Biochemist: Which surface does this antibody Fv cover on its target, the reverse transcriptase/retrotransposon-derived RNase H-like domain-containing protein from Sylvioidea? These are the sequences.

Target: MSPPTSKKETQAFLGAIRFWKMHIPKYNQIVSPLYLVTRKKNNFHWSPKQQQAFTQIKQEIAHAVALGPVRTGPEVKNVLYSAAGNNGLS

Starting design: VH: QVQLVQSGAEVKKPGSSVKVSCKTSGGRFNIYPFNWVRQAPGQGPEWMGRVIPVFNTANYAQKFQGRITITADKSTSTAYMELSSLTSEDTAIYYCARPRNIASPLTLYYWGQGTLVTVSS VL: QSVLTQPPSASGTPGQRVTISCSGSSSKIGFEGVNWYQHLPGTAPKLLMSSNDDRPSGVPARFSGSKSGTSASLAISGLRSEDEADYYCASFDLSSDAFVFGGGTKLTVL

Structural biologist: It covers a mostly helical, largely hydrophobic patch that includes target A16, F19, W20 and V65. Numbering runs sequentially along each chain, without an antibody scheme. Every structure and every effect on binding discussed here is predicted by computation, not measured.

Biochemist: What happens with heavy-chain R28Y/Y32K, both in CDR-H1?

Structural biologist: R28 rests against target N87, while Y32 has no consistent target contact. The mutant ranks worse than the starting design and has no reliable pose. Either substitution could be responsible.

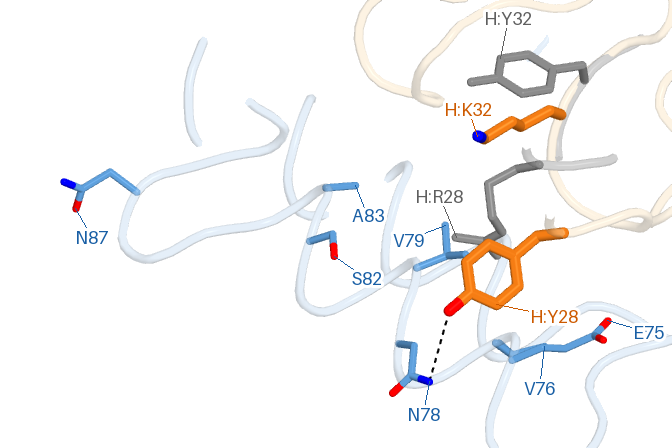
Heavy-chain R28Y/Y32K near target E75, V79 and N87, with old side chains gray, new ones orange and target residues blue. Each close-up shows one of several predicted models, with close polar atoms joined by dashes; the text follows the consensus of the predictions, so the two can differ.

Biochemist: And heavy-chain Y32F alone?

Structural biologist: This removes the hydroxyl from that same tyrosine. Predicted affinity is essentially unchanged. The phenylalanine makes no lasting target contact either, so the hydroxyl seems dispensable.

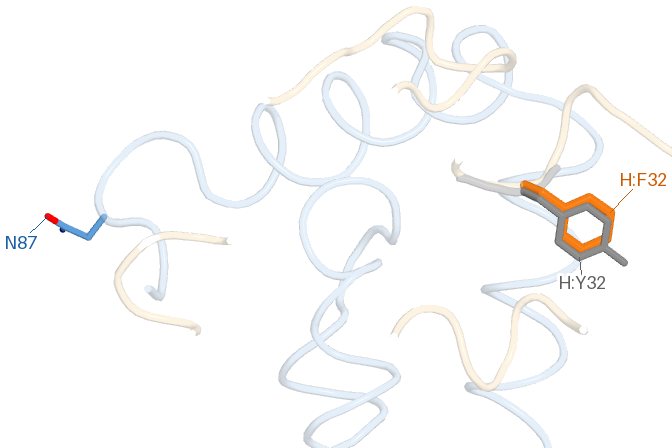
Heavy-chain Y32F with target N87.

Biochemist: What about heavy-chain P105Q in CDR-H3?

Structural biologist: The proline lies against target A16, F19 and W20. Replacing it is expected to reduce affinity, and the pose becomes uncertain. Glutamine probably suits this nonpolar patch poorly, and the loop loses proline's rigidity.

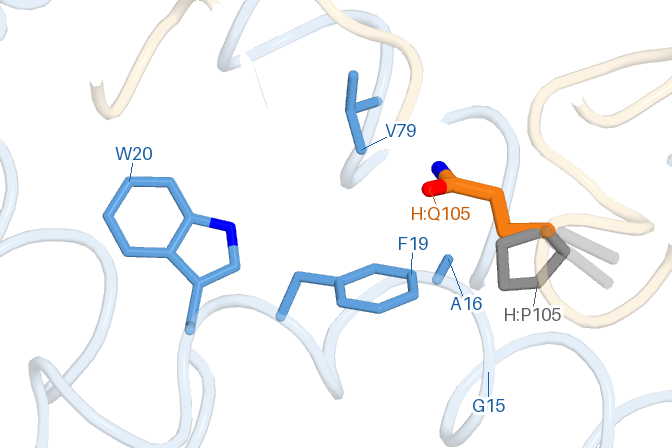
Heavy-chain P105Q beside target A16, F19 and W20.

Biochemist: How does heavy-chain F55Y fare with light-chain F92W?

Structural biologist: F55, in CDR-H2, contacts target W20, H23, A64 and G68, while F92, in CDR-L3, only grazes target F19. The pair is computed to be unfavorable, with no dependable pose. Both side chains grow, so crowding is plausible, though I cannot say at which site.

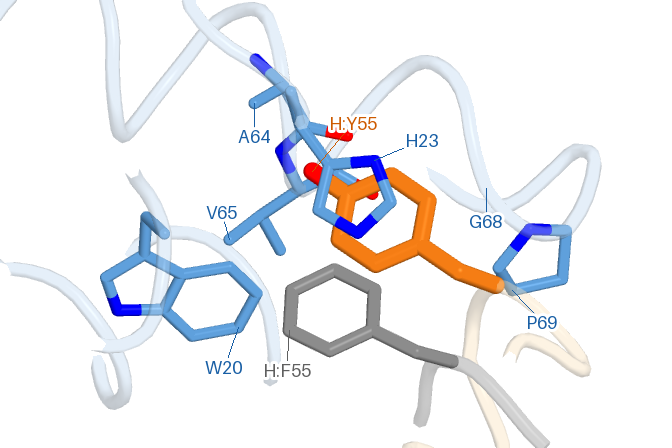
Heavy-chain F55Y among target W20, H23, A64 and G68.

Biochemist: What comes of heavy-chain I31A with light-chain L94Y?

Structural biologist: I31, in CDR-H1, touches target V65, and L94, in CDR-L3, just brushes target R18. The predicted effect is strongly positive, making this the best design so far, and both substitutions carry forward. A31 still touches target V65. Y94 hydrogen-bonds to the backbone of target G15, A16 and F19 and lies against target R18 and F19. Heavy-chain I102 also gains target A62, while heavy-chain A103 loses target L89. Tyrosine's reach and hydroxyl offer an attractive explanation, but neither substitution is tested alone.

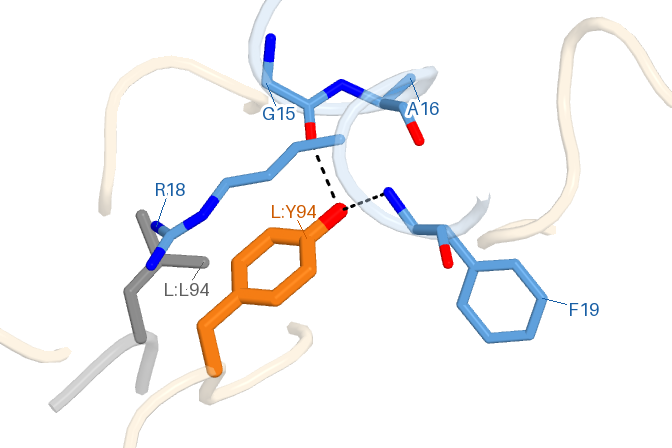
Light-chain L94Y with target G15, A16, R18 and F19.

Biochemist: On that background, what does heavy-chain R28S/I102L do?

Structural biologist: R28 now has no persistent target contact. I102, in CDR-H3, nestles against target W20, I61, A62, V65, G88 and L89, and its backbone hydrogen-bonds to target W20 and G88. The mutant ranks far worse and cannot be placed with confidence. I suspect the well-embedded isoleucine, although this pair cannot establish that.

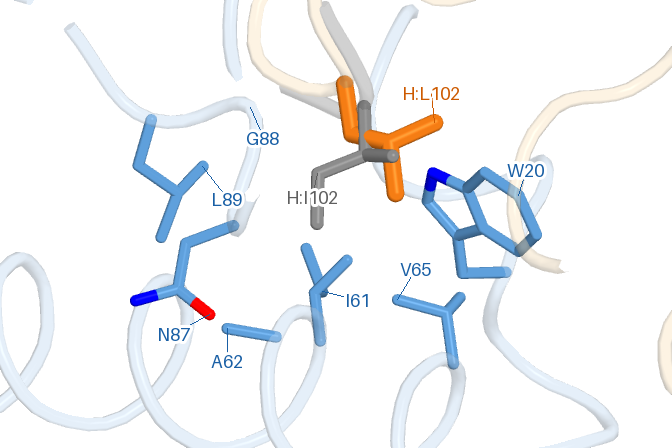
Heavy-chain I102L, overlaid on the earlier pose, near target W20, I61, A62 and V65.

Biochemist: And heavy-chain N30Q/I52D?

Structural biologist: N30, in CDR-H1, makes no regular target contact, whereas I52, in CDR-H2, sits on target F19 and W20. The pair is expected to reduce affinity sharply, and no trustworthy pose emerges. Burying a carboxylate against aromatic rings is a likely cost, though N30Q may contribute.

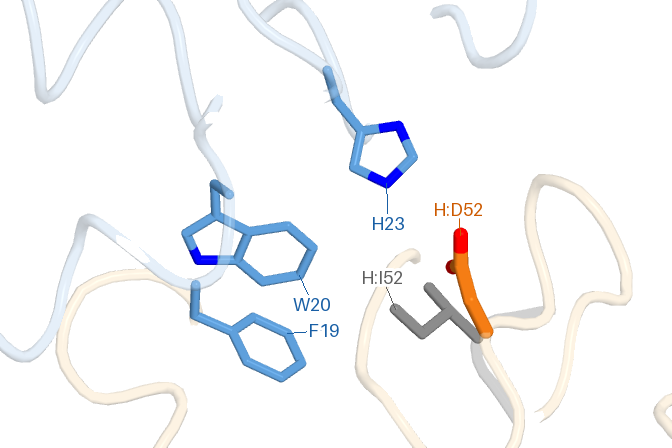
Heavy-chain I52D, overlaid on the earlier pose, beside target F19, W20 and H23.

Biochemist: What does heavy-chain Y32S do?

Structural biologist: The tyrosine still has no stable contact with the target. Serine is computed to be highly unfavorable, leaving the pose unresolved. Target contacts do not explain this. Since phenylalanine is tolerated and the lysine-containing mutant ranks worse, the ring may support the binder's own loops.

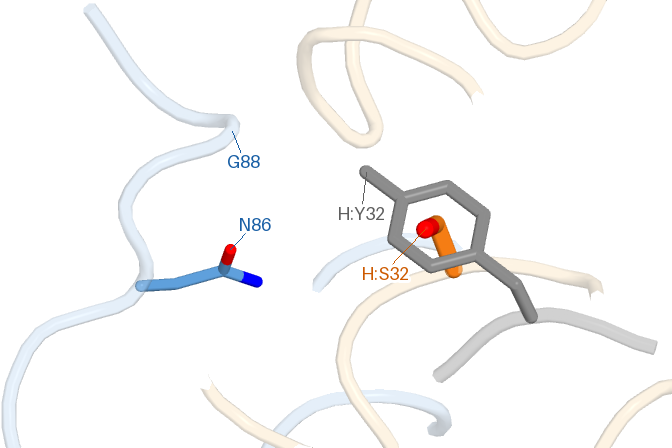
Heavy-chain Y32S with target N86 and G88.

Biochemist: How about heavy-chain F55H?

Structural biologist: Here F55 contacts target W20, H23, A64, V65 and G68. The predicted effect is strongly negative, with no convincing pose. Histidine is smaller and more polar, and the mutant containing tyrosine also ranks worse, so this site probably prefers a purely nonpolar ring.

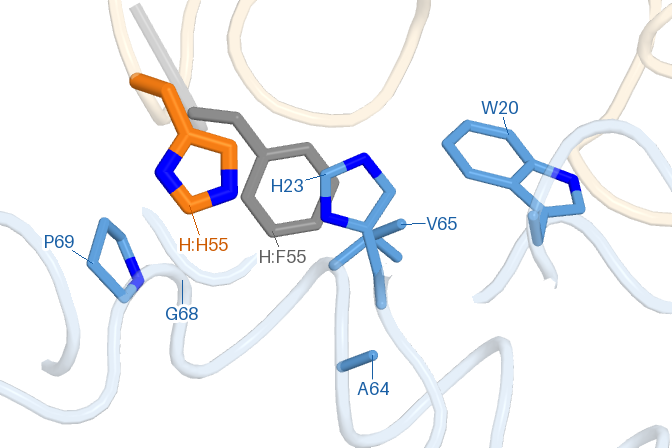
Heavy-chain F55H, overlaid on the earlier pose, among target W20, H23, V65 and G68.

Biochemist: What about light-chain F31Y in CDR-L1?

Structural biologist: In the best design so far, F31 leans on target Q11. The mutant ranks about the same and is not adopted. Tyrosine keeps that contact, and its hydroxyl apparently adds little.

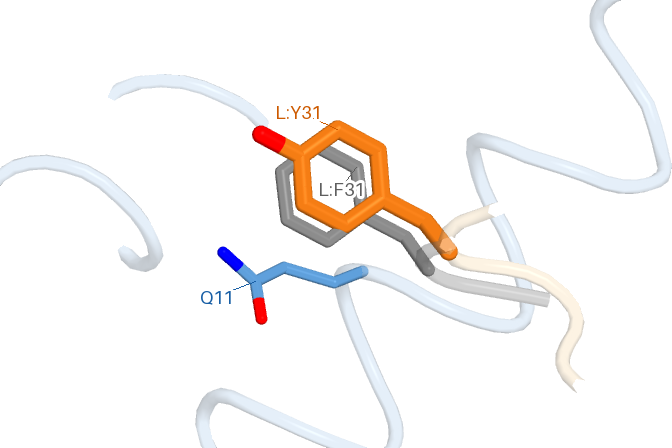
Light-chain F31Y with target Q11.

Biochemist: And heavy-chain P33D?

Structural biologist: This CDR-H1 proline presses against target F19 and W20. Aspartate is expected to reduce affinity greatly, and the binder's placement becomes unreliable. A charge probably pays heavily for losing its water against those rings.

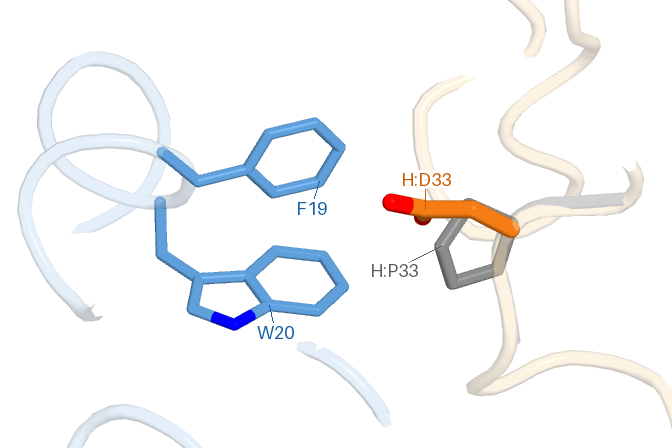
Heavy-chain P33D, overlaid on the earlier pose, beside target F19 and W20.

Biochemist: What happens when heavy-chain I102L is paired with light-chain F31T?

Structural biologist: I102 occupies the hollow by target W20, I61, A62 and V65, and F31 touches target Q11. This mutant ranks far worse, without a credible pose. Reshaping the first side chain or losing the second's ring could each matter.

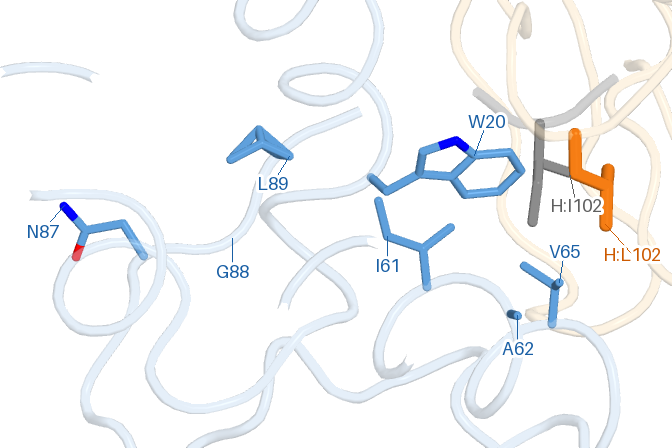
Heavy-chain I102L near target W20, I61, V65 and L89.

Biochemist: Then what does heavy-chain I102L do by itself?

Structural biologist: Only the isoleucine in that hollow changes. The substitution is computed to be very unfavorable, again with an uncertain pose. It could therefore account for both paired losses, which leaves R28S and F31T unjudged. Leucine is similar in size and hydrophobicity, so isoleucine's branching next to the backbone probably matters for fit or loop shape.

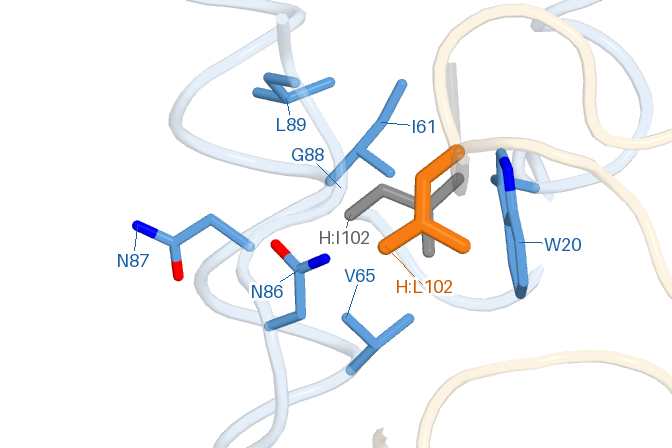
Heavy-chain I102L, overlaid on the earlier pose, with target W20, I61, V65 and G88.

Biochemist: And heavy-chain I102Q?

Structural biologist: It replaces the same isoleucine between target W20 and V65. The predicted effect is large and negative, and no pose is well supported. Glutamine also lacks that branching, and it brings a polar amide to nonpolar surroundings.

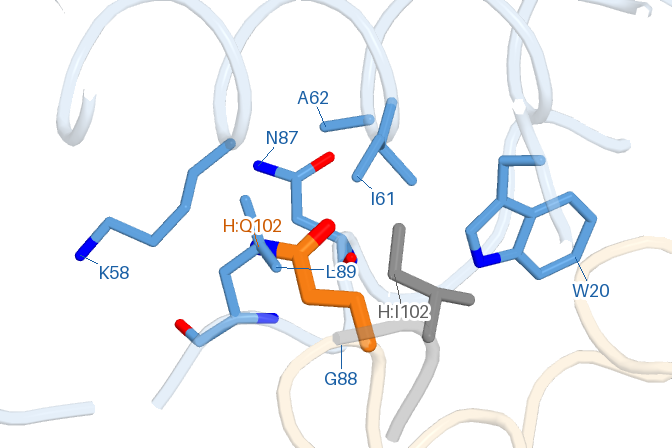
Heavy-chain I102Q, overlaid on the earlier pose, near target W20, I61 and A62.

Biochemist: What about heavy-chain P33W/I102R?

Structural biologist: P33 meets target F19 and W20, and I102 fills the neighboring hollow. Together the substitutions are expected to reduce affinity severely, with no reliable arrangement of the complex. Tryptophan may be too bulky and arginine too long and charged, but their effects cannot be separated.

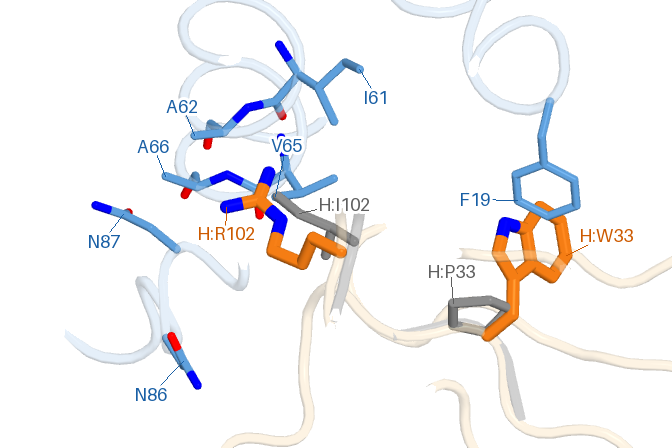
Heavy-chain P33W/I102R, overlaid on the earlier pose, with target F19, I61, A62 and V65.

Biochemist: How does light-chain E32Y fare?

Structural biologist: This CDR-L1 glutamate touches target G15. The mutant ranks better and becomes the best design so far. Tyrosine covers target G15 and A16, and light-chain F92 now settles against target F19. Glycine and alanine leave a flat stretch of helix, which likely suits a ring better than a carboxylate.

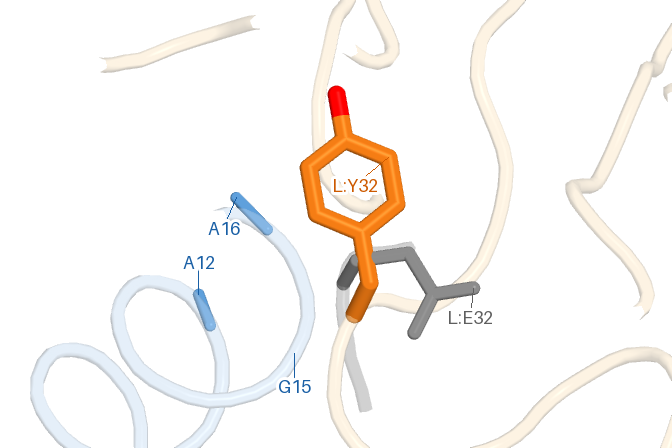
Light-chain E32Y with target A12, G15 and A16.

Biochemist: With that in place, what does light-chain F31N do?

Structural biologist: F31 now contacts both Q11 and Y35 of the target. The predicted effect is negative. Asparagine only skims target Q11 and loses target Y35. Given that tyrosine is tolerated on the earlier background, a large ring seems needed to reach the surface.

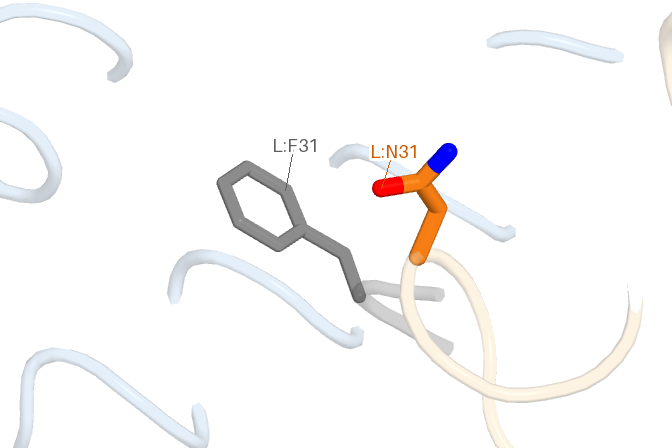
Light-chain F31N, with the old binder overlaid on the new pose and no target residue close enough to draw.

Biochemist: And heavy-chain A103Y?

Structural biologist: This CDR-H3 alanine now touches target M1. The substitution is expected to enhance affinity and is kept. Tyrosine retains that contact, extends to target K58 and I61, and hydrogen-bonds to the backbone of target K58. It probably covers surface that a methyl group cannot reach.

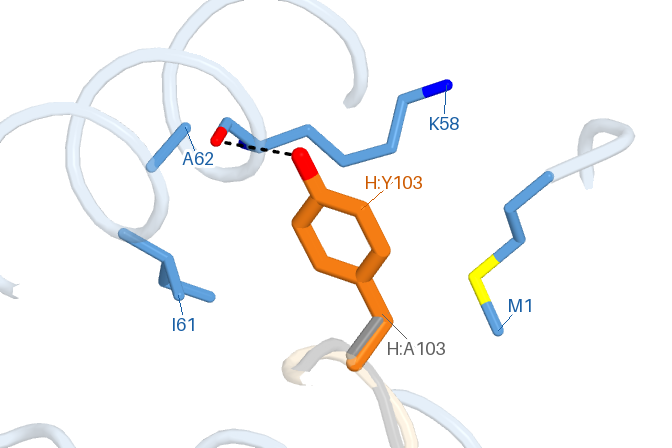
Heavy-chain A103Y with target M1, K58, I61 and A62.

Biochemist: Which design comes out best overall?

Structural biologist: The one combining heavy-chain I31A/A103Y with light-chain E32Y/L94Y. It ranks far better than the start, and its interface is predicted with confidence.

Final design: VH: QVQLVQSGAEVKKPGSSVKVSCKTSGGRFNAYPFNWVRQAPGQGPEWMGRVIPVFNTANYAQKFQGRITITADKSTSTAYMELSSLTSEDTAIYYCARPRNIYSPLTLYYWGQGTLVTVSS VL: QSVLTQPPSASGTPGQRVTISCSGSSSKIGFYGVNWYQHLPGTAPKLLMSSNDDRPSGVPARFSGSKSGTSASLAISGLRSEDEADYYCASFDYSSDAFVFGGGTKLTVL

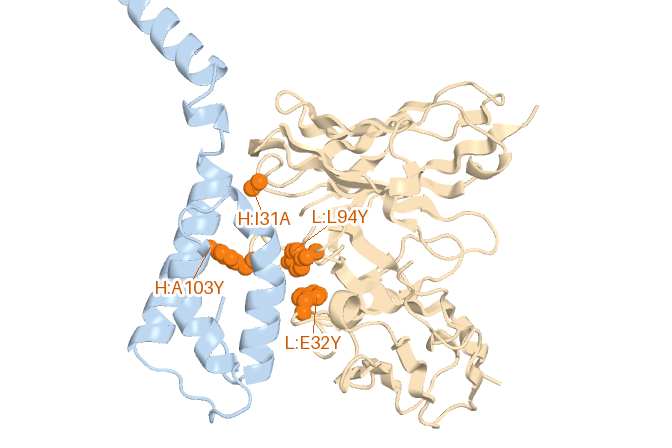
The whole final complex, with the target pale blue, the binder pale orange and side chains that differ from the start as orange spheres.

Biochemist: So what does this target want from a binder?

Structural biologist: The predictions favor a closely fitted nonpolar core around target F19, W20 and V65. That means prolines at heavy-chain 33 and 105, phenylalanine at heavy-chain 55, isoleucine specifically at heavy-chain 102, and probably isoleucine at heavy-chain 52.

Around that core, they favor tyrosines: light-chain 32 over target G15 and A16, heavy-chain 103 against target K58 and I61, and light-chain 94 reaching the target backbone near F19, although its gain comes together with alanine at heavy-chain 31. Phenylalanine or tyrosine serves at light-chain 31, and also at heavy-chain 32 despite its lack of steady target contact.

They argue against putting charged or polar side chains in the core, exchanging those two rings for small polar residues, and assuming that a conservative swap such as isoleucine to leucine is harmless.